# A minibinder against a nucleotidyl transferase domain protein

The binder covered a surface made of a hydrophobic patch, an exposed loop and a helix rich in charged and polar side chains, with the target's N-terminal segment alongside. The target was a polymerase nucleotidyl transferase domain-containing protein from the PVC group, and the sequence shown may be only one of its domains.

Target sequence: MAGCPALRYIPFTMNAEPLIRKIVRAANAARLEVIVIGNAGAALNGAPVTTVDFDFFVRDIEGSMDKIRALAKHLSAVVVLAASPLSRTVRVENEKDNLYIDIIDCPAGLPSFASVRKRSMELEFGRGHSCVHVASLDDIIRSKKALGRPKDNAVLPLLELTLDEQRKQQEEGAQPRP

Starting design, a 63-residue minibinder: LIGLLLYFTPTQIVEFMAEIARYEGDKESKRLAKKASKLDTNDVRDQARINLLFIQLAKHVSQ

All structures and binding effects described here were computed, and none was measured. At each step, a script introduced mutations into the working design, the best one up to that point, and the variant was compared with it. Mutated positions always belong to the binder.

## The binder's N-terminus and outer contacts

Step 1 combined Leu1 to Glu, Gln47 to Ala and Leu52 to Lys: in prediction, a far worse binder. Leu1, in the opening loop, had rested on target Tyr9. In helix 4, Gln47 had packed against target Pro48, and Leu52 against target Glu165, Gln166 and Gln169. The variant could not be placed on the target reliably, so its contacts were unknown. Shortening one packing residue and charging two others may have cost too much nonpolar contact. The starting design was kept.

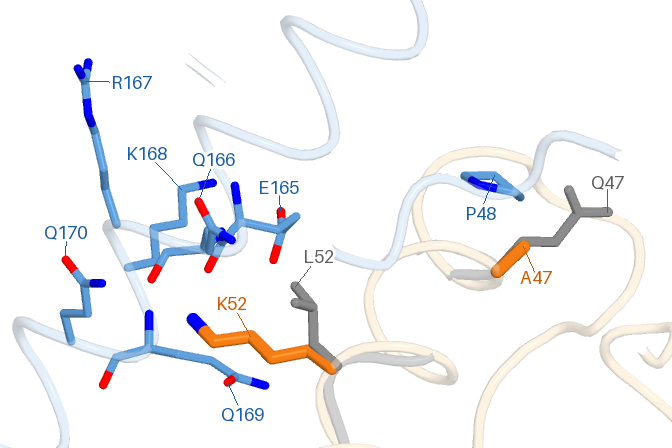
Leu52 to Lys and Gln47 to Ala near target Pro48, Glu165, Gln166 and Gln169, with the variant laid onto the earlier pose, old side chains gray, new ones orange and target residues blue. Dashes in these pictures mark polar contacts in a single prediction; the text counts only contacts that most of the models share.

In step 2, owing to Tyr7 to Ala, Phe8 to Leu and Tyr23 to Glu together, the modelled complex strengthened. In helix 2, Glu23 replaced packing on target Arg8 with a salt bridge and still lay against target Tyr9. Leu8, just after helix 1, only grazed target Ala16, on which the phenylalanine had packed. Ala7, in helix 1, gave up the tyrosine's packing on target Pro18 and its hydrogen bonding to the backbone of target Leu19 and Ile20. Elsewhere, binder Leu5 gained target Leu44, and binder Leu52 lost target Gln169. These mixed changes did not clearly explain the gain. All three mutations were carried forward.

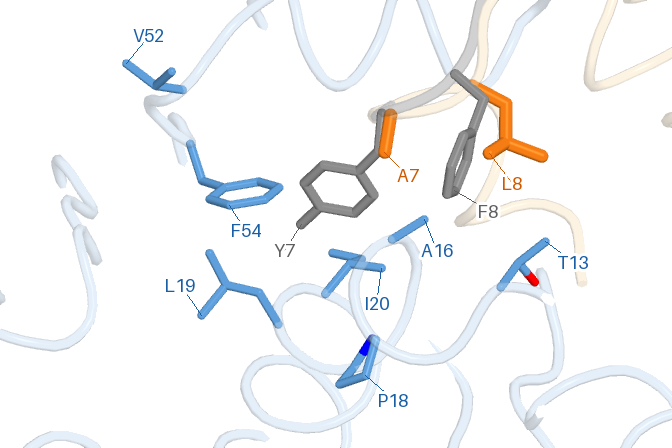
Tyr7 to Ala and Phe8 to Leu, with target Ala16, Pro18, Leu19 and Ile20.

## Helix 1 and the hydrophobic patch

The step 3 variant, with Gly3 to Phe and Ala7 to Tyr, looked like a better binder than the working design in the prediction. Gly3 had made only glancing contact, whereas Phe3 packed against target Pro18, Ile20, Arg21 and Phe125. The restored Tyr7 packed on target Met14, Pro18 and Ile20, and again hydrogen-bonded to the backbone of target Leu19 and Ile20. The two rings, a helical turn apart, probably buried nonpolar surface that the small residues had left open, although their contributions were not separated. This variant became the working design.

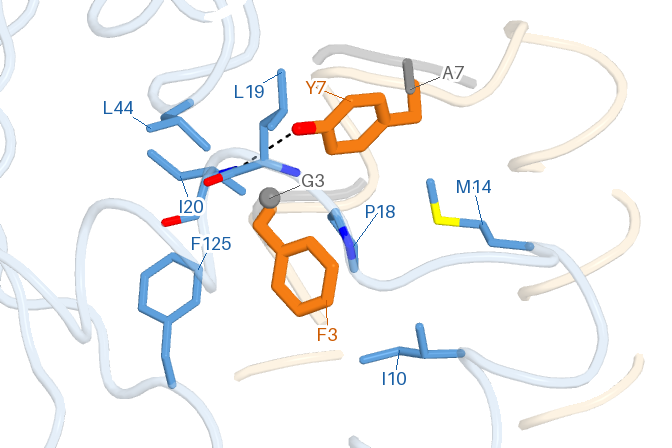
Gly3 to Phe and Ala7 to Tyr, with target Met14, Pro18, Leu19, Ile20 and Phe125.

Step 4 paired Leu5 to Met with Glu19 to Ser: by computation, probably a worse binder. Leu5 in helix 1 had only brushed target Ala43, Leu44 and Gly46, while Met5 packed on target Leu44. Ser19 in helix 2 met target Tyr9, where the glutamate had had no lasting contact. However, binder Leu6 lost target Ala40, and binder Tyr7 lost its hydrogen bond to target Leu19. The new contacts may have come at the expense of how helix 1 was seated. Neither mutation was kept.

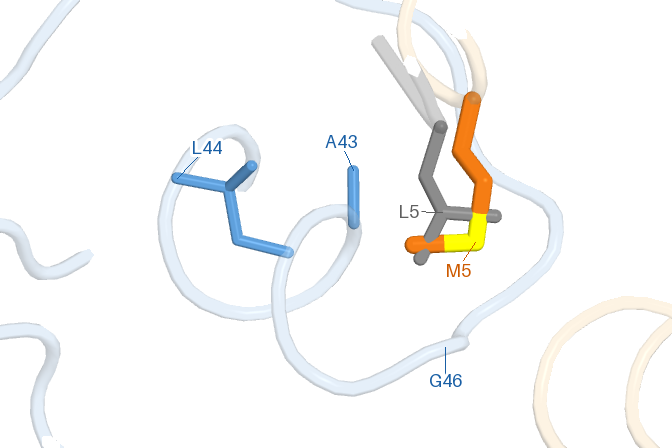
Leu5 to Met, with target Ala43, Leu44 and Gly46.

## Charged positions in helices 2 and 4

With Glu23 to Tyr in step 5, the predicted complex stayed about as stable as before. The glutamate's salt bridge to target Arg8 and its packing on target Tyr9 disappeared, and the tyrosine found no consistent partner. The salt bridge therefore seemed to contribute little, as is common for ion pairs exposed to water. Glu23 was retained.

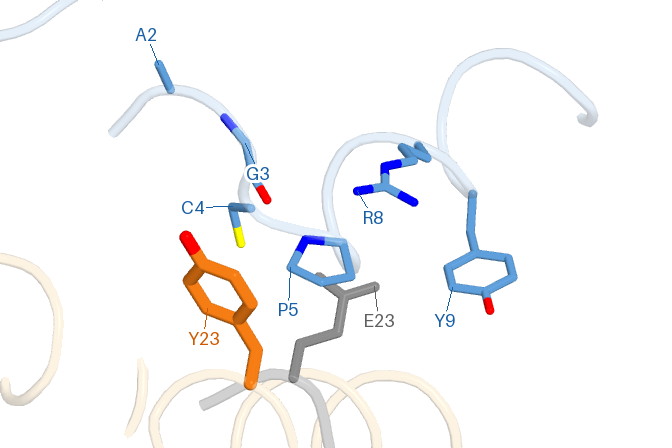
Glu23 to Tyr, with target Pro5, Arg8 and Tyr9.

The Arg49 to His variant of step 6 was predicted to bind less well than the working design. Arg49 in helix 4 had packed on target Glu165 and formed a salt bridge with it, despite the like charge of target Lys168 nearby. Histidine, shorter and mostly uncharged, hardly reached the glutamate. As the only mutation in this step, it suggested that length and positive charge were useful here. Arg49 stayed.

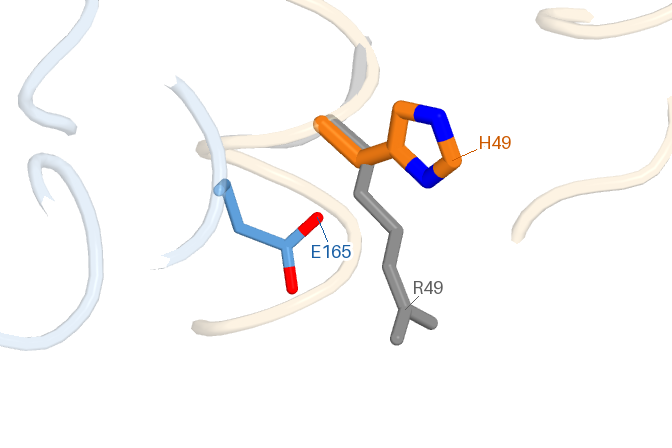
Arg49 to His, with target Glu165.

## The patch and the adjoining loop

Step 7 brought together Phe3 to Ile, Asn51 to Phe and Ile55 to Leu: a far worse binder, according to the model. Ile3 kept target Pro18, Ile20 and Phe125 but lost target Arg21. In helix 4, Phe51 spread over target Gly46, Ala47 and Pro48, but could not make the asparagine's hydrogen bond to the Gly46 backbone. Leu55 only skimmed target Asn45, against which the isoleucine had packed. Binder Tyr7 also lost its packing on target Ile20, while binder Glu19 gained target Tyr9. Covering a backbone polar group without a partner may have been costly, but no single cause was isolated. The variant was discarded.

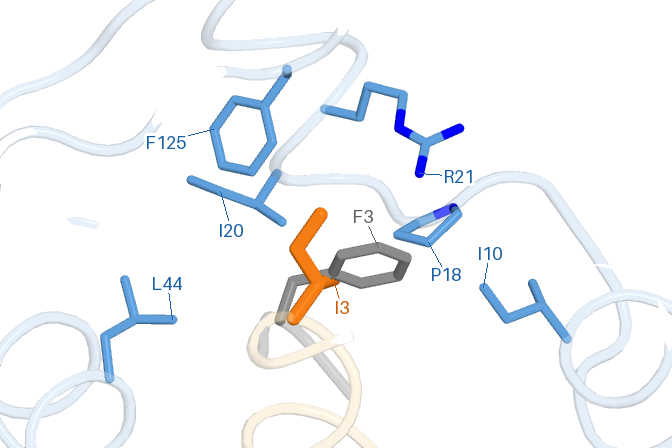
Phe3 to Ile, with target Pro18, Ile20, Arg21 and Phe125.

In step 8, Leu5 to Asn, Glu24 to Asn and Gln47 to Pro sharply weakened the computed complex. Asn5 hydrogen-bonded to the backbone of target Ala43, Asn24 in helix 2 lost a faint contact with target Tyr9, and Pro47 still packed on target Pro48. The binder shifted, however. Its Leu6 left target Ala40, and its Tyr7 lost both packing and hydrogen bonding with target Ile20. A polar residue beside the hydrophobic patch, or a proline within helix 4, could have disturbed the fit. None of the mutations was kept.

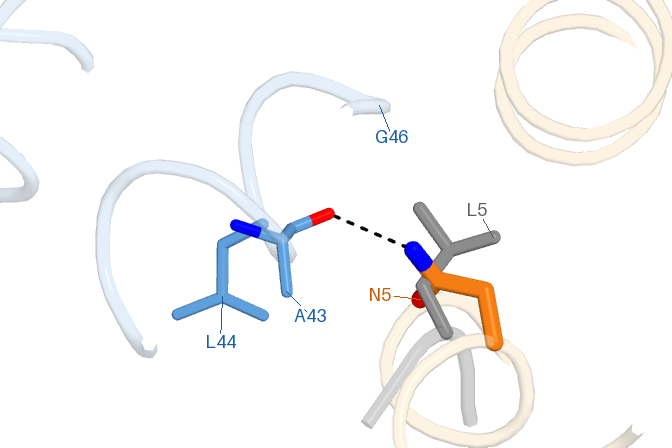
Leu5 to Asn, with target Ala43, Leu44 and Gly46.

## The target's N-terminal segment and polar helix

The Ile20 to Val variant of step 9 looked neither better nor worse than the working design in predicted binding. Binder Ile20 in helix 2 had packed on target Tyr9, and valine, one carbon smaller, no longer held that contact. The packing thus appeared dispensable. The working design was unchanged.

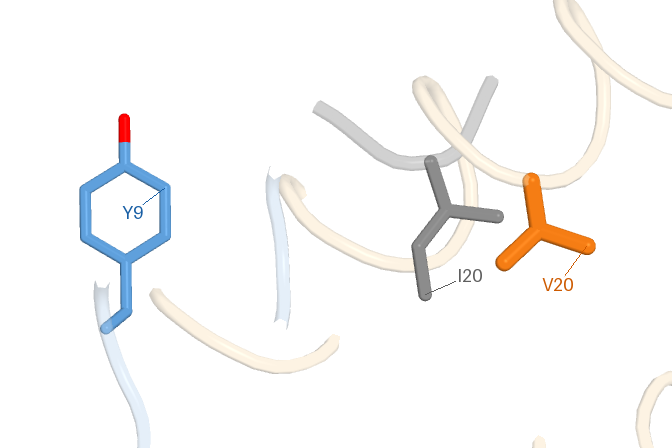
Binder Ile20 to Val, with target Tyr9.

Step 10 made Glu23 to Asp: computationally, probably a neutral change. Aspartate kept the charge, but the shorter side chain held neither target Arg8 nor Tyr9. Binder Leu6 gained packing on target Phe54. As with tyrosine at position 23, losing the salt bridge carried no evident cost. The mutation was not adopted.

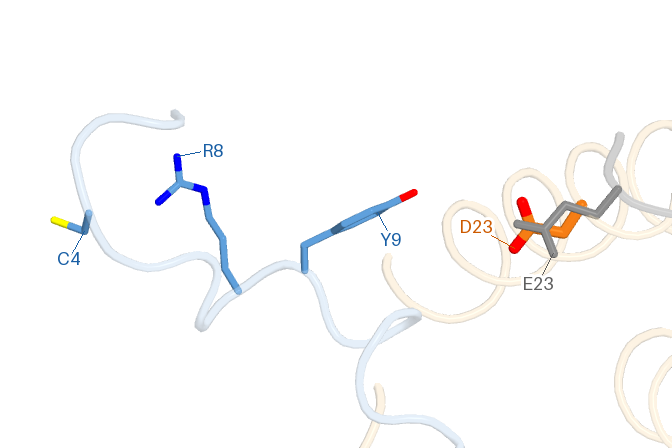
Glu23 to Asp, with target Cys4, Arg8 and Tyr9.

Owing to Ile2 to Leu and Arg45 to Asn in step 11, the predicted complex weakened greatly. Leu2 in helix 1 packed on target Leu123 as the isoleucine had, and binder Phe3 gained target Met14. In helix 4, Arg45 had packed on target Leu161 and Glu165 and formed salt bridges with target Asp164 and Glu165. The short, neutral Asn45 kept only Leu161. Losing the pairing with these acids was the likelier cause, although it was not tested alone. Both mutations were dropped.

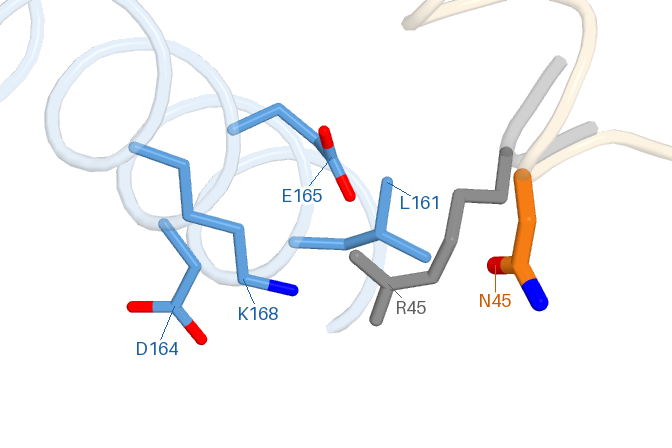
Arg45 to Asn, with target Leu161, Asp164, Glu165 and Lys168.

The step 12 variant, with Glu19 to Ser and Glu24 to Asp, was modelled as roughly equal to the working design. Ser19 again packed on target Tyr9, while position 24 traded a faint contact with that tyrosine for one with target Pro5. Binder Ile20 lost target Tyr9, and binder Leu6 gained target Phe54. The tolerance of Ser19 here pointed toward Met5 as the liability in step 4, without proving it. The variant was set aside.

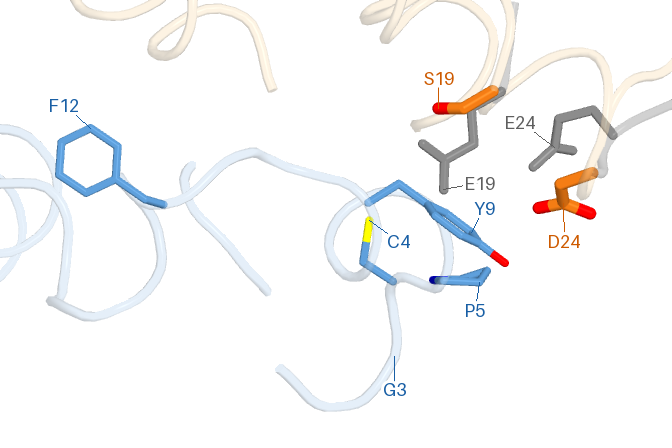
Glu24 to Asp and Glu19 to Ser, with target Pro5, Tyr9 and Phe12.

Step 13 made Glu23 to Ala: little change in expected binding. Alanine reached neither target Arg8 nor Tyr9. Elsewhere, binder Leu52 gained a backbone hydrogen bond with target Gln169, and binder Tyr7 lost its bond to target Leu19. Aromatic, acidic and small residues had now performed alike at position 23, making Glu23 a doubtful source of the gain in step 2. It nevertheless remained in place.

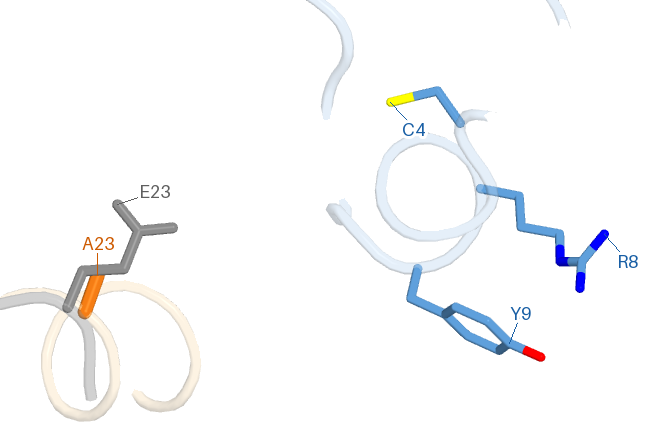
Glu23 to Ala, with target Cys4, Arg8 and Tyr9.

In step 14, Phe16 to Leu, Glu24 to Arg and Val44 to Pro left the modelled complex about as strong as before. Leu16 in helix 2 kept target Tyr9 and added target Pro5, while Arg24 had no stable partner. Pro44 in helix 4, like the valine, lay only loosely against target Pro48, Leu158 and Leu161. Binder Ile20 and Glu23 both lost their packing on target Tyr9. Even with a charge reversal, helix 2 appeared permissive. The mutations were not carried forward.

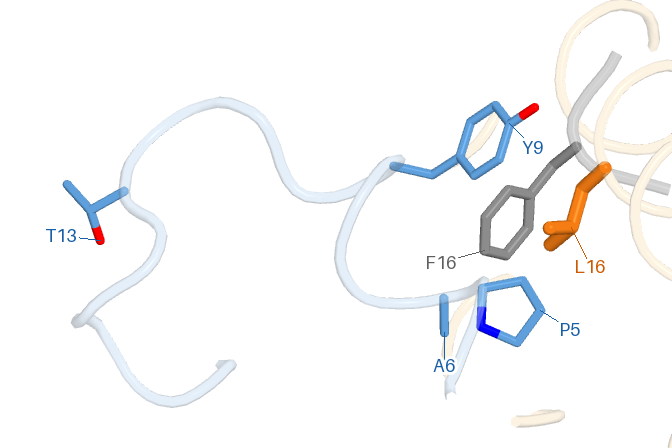
Phe16 to Leu, with target Pro5, Ala6, Tyr9 and Thr13.

## The opening loop and the facing helices

The Leu1 to Met variant of step 15 looked like a better binder than the working design in the calculation. Leu1 had packed on target Ala6 and Tyr9, whereas the flexible Met1 made no persistent contact with the target. The contacts did not explain the improvement. Met1 entered the working design.

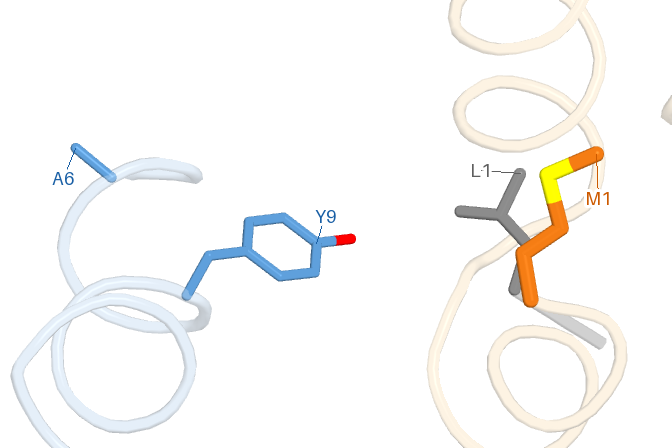
Leu1 to Met, with target Ala6 and Tyr9.

Step 16 combined Tyr7 to Ala, Ala48 to Leu and Leu52 to Val: in prediction, a far worse binder. Ala7 lost the tyrosine's packing on target Pro18 and Ile20 and its hydrogen bond to the Ile20 backbone. In helix 4, Leu48 added target Leu161 and Glu165 to the alanine's partners, Pro48 and Thr162. Val52 kept target Glu165 and Gln166 and added Gln169. The binder moved, with its Leu53 gaining target Gln169 and its Ile55 and Lys59 gaining target Met121. Meanwhile, binder Ile2 left target Leu123, and binder Phe3 left target Pro18 and Ile20. Since Ala7 had been part of an improvement in step 2, its loss of contacts was not a sufficient explanation, and the bulkier Leu48 may have levered helix 1 away from the patch. The variant was rejected.

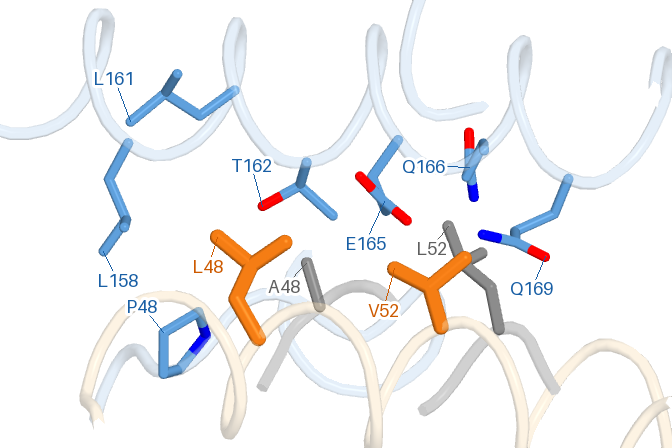
Leu52 to Val and Ala48 to Leu, with target Pro48, Leu161, Thr162, Glu165, Gln166 and Gln169.

## What the target wants from a binder

The best design came from step 15 and differed from the start by Leu1 to Met, Gly3 to Phe, Phe8 to Leu and Tyr23 to Glu. It was predicted to bind far better than the starting design, with a confidently modelled interface.

Final design: MIFLLLYLTPTQIVEFMAEIAREEGDKESKRLAKKASKLDTNDVRDQARINLLFIQLAKHVSQ

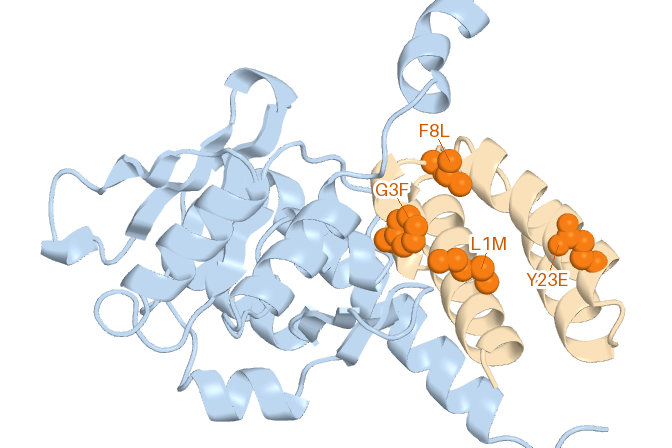
The whole final complex, with the target pale blue, the binder pale orange and the side chains that differ from the start as orange spheres.

The predictions favored an interface carried by helices 1 and 4. In helix 1, they favored aromatic Phe3 and Tyr7 over target Pro18 and Ile20, with the tyrosine also hydrogen-bonding to the target backbone. Aliphatic Ile2, Leu5 and Leu6 covered target Leu123, Leu44 and Ala40. In helix 4, they favored long, positive Arg45 and Arg49 against target Asp164 and Glu165. The best design also retained a small Ala48, a hydrogen-bonding Asn51 at target Gly46, and packing from Gln47, Leu52 and Ile55, although these were only ever changed alongside other positions.

Helix 2 tolerated varied side chains opposite the target's N-terminal segment, and methionine was preferred to leucine at position 1 for no visible reason. The predictions argued against shortening or neutralizing the helix 4 arginines and, less certainly, against replacing Leu5 or adding bulk at positions 48 and 51. New contacts elsewhere did not make up for the losses in variants that loosened helix 1 from the hydrophobic patch.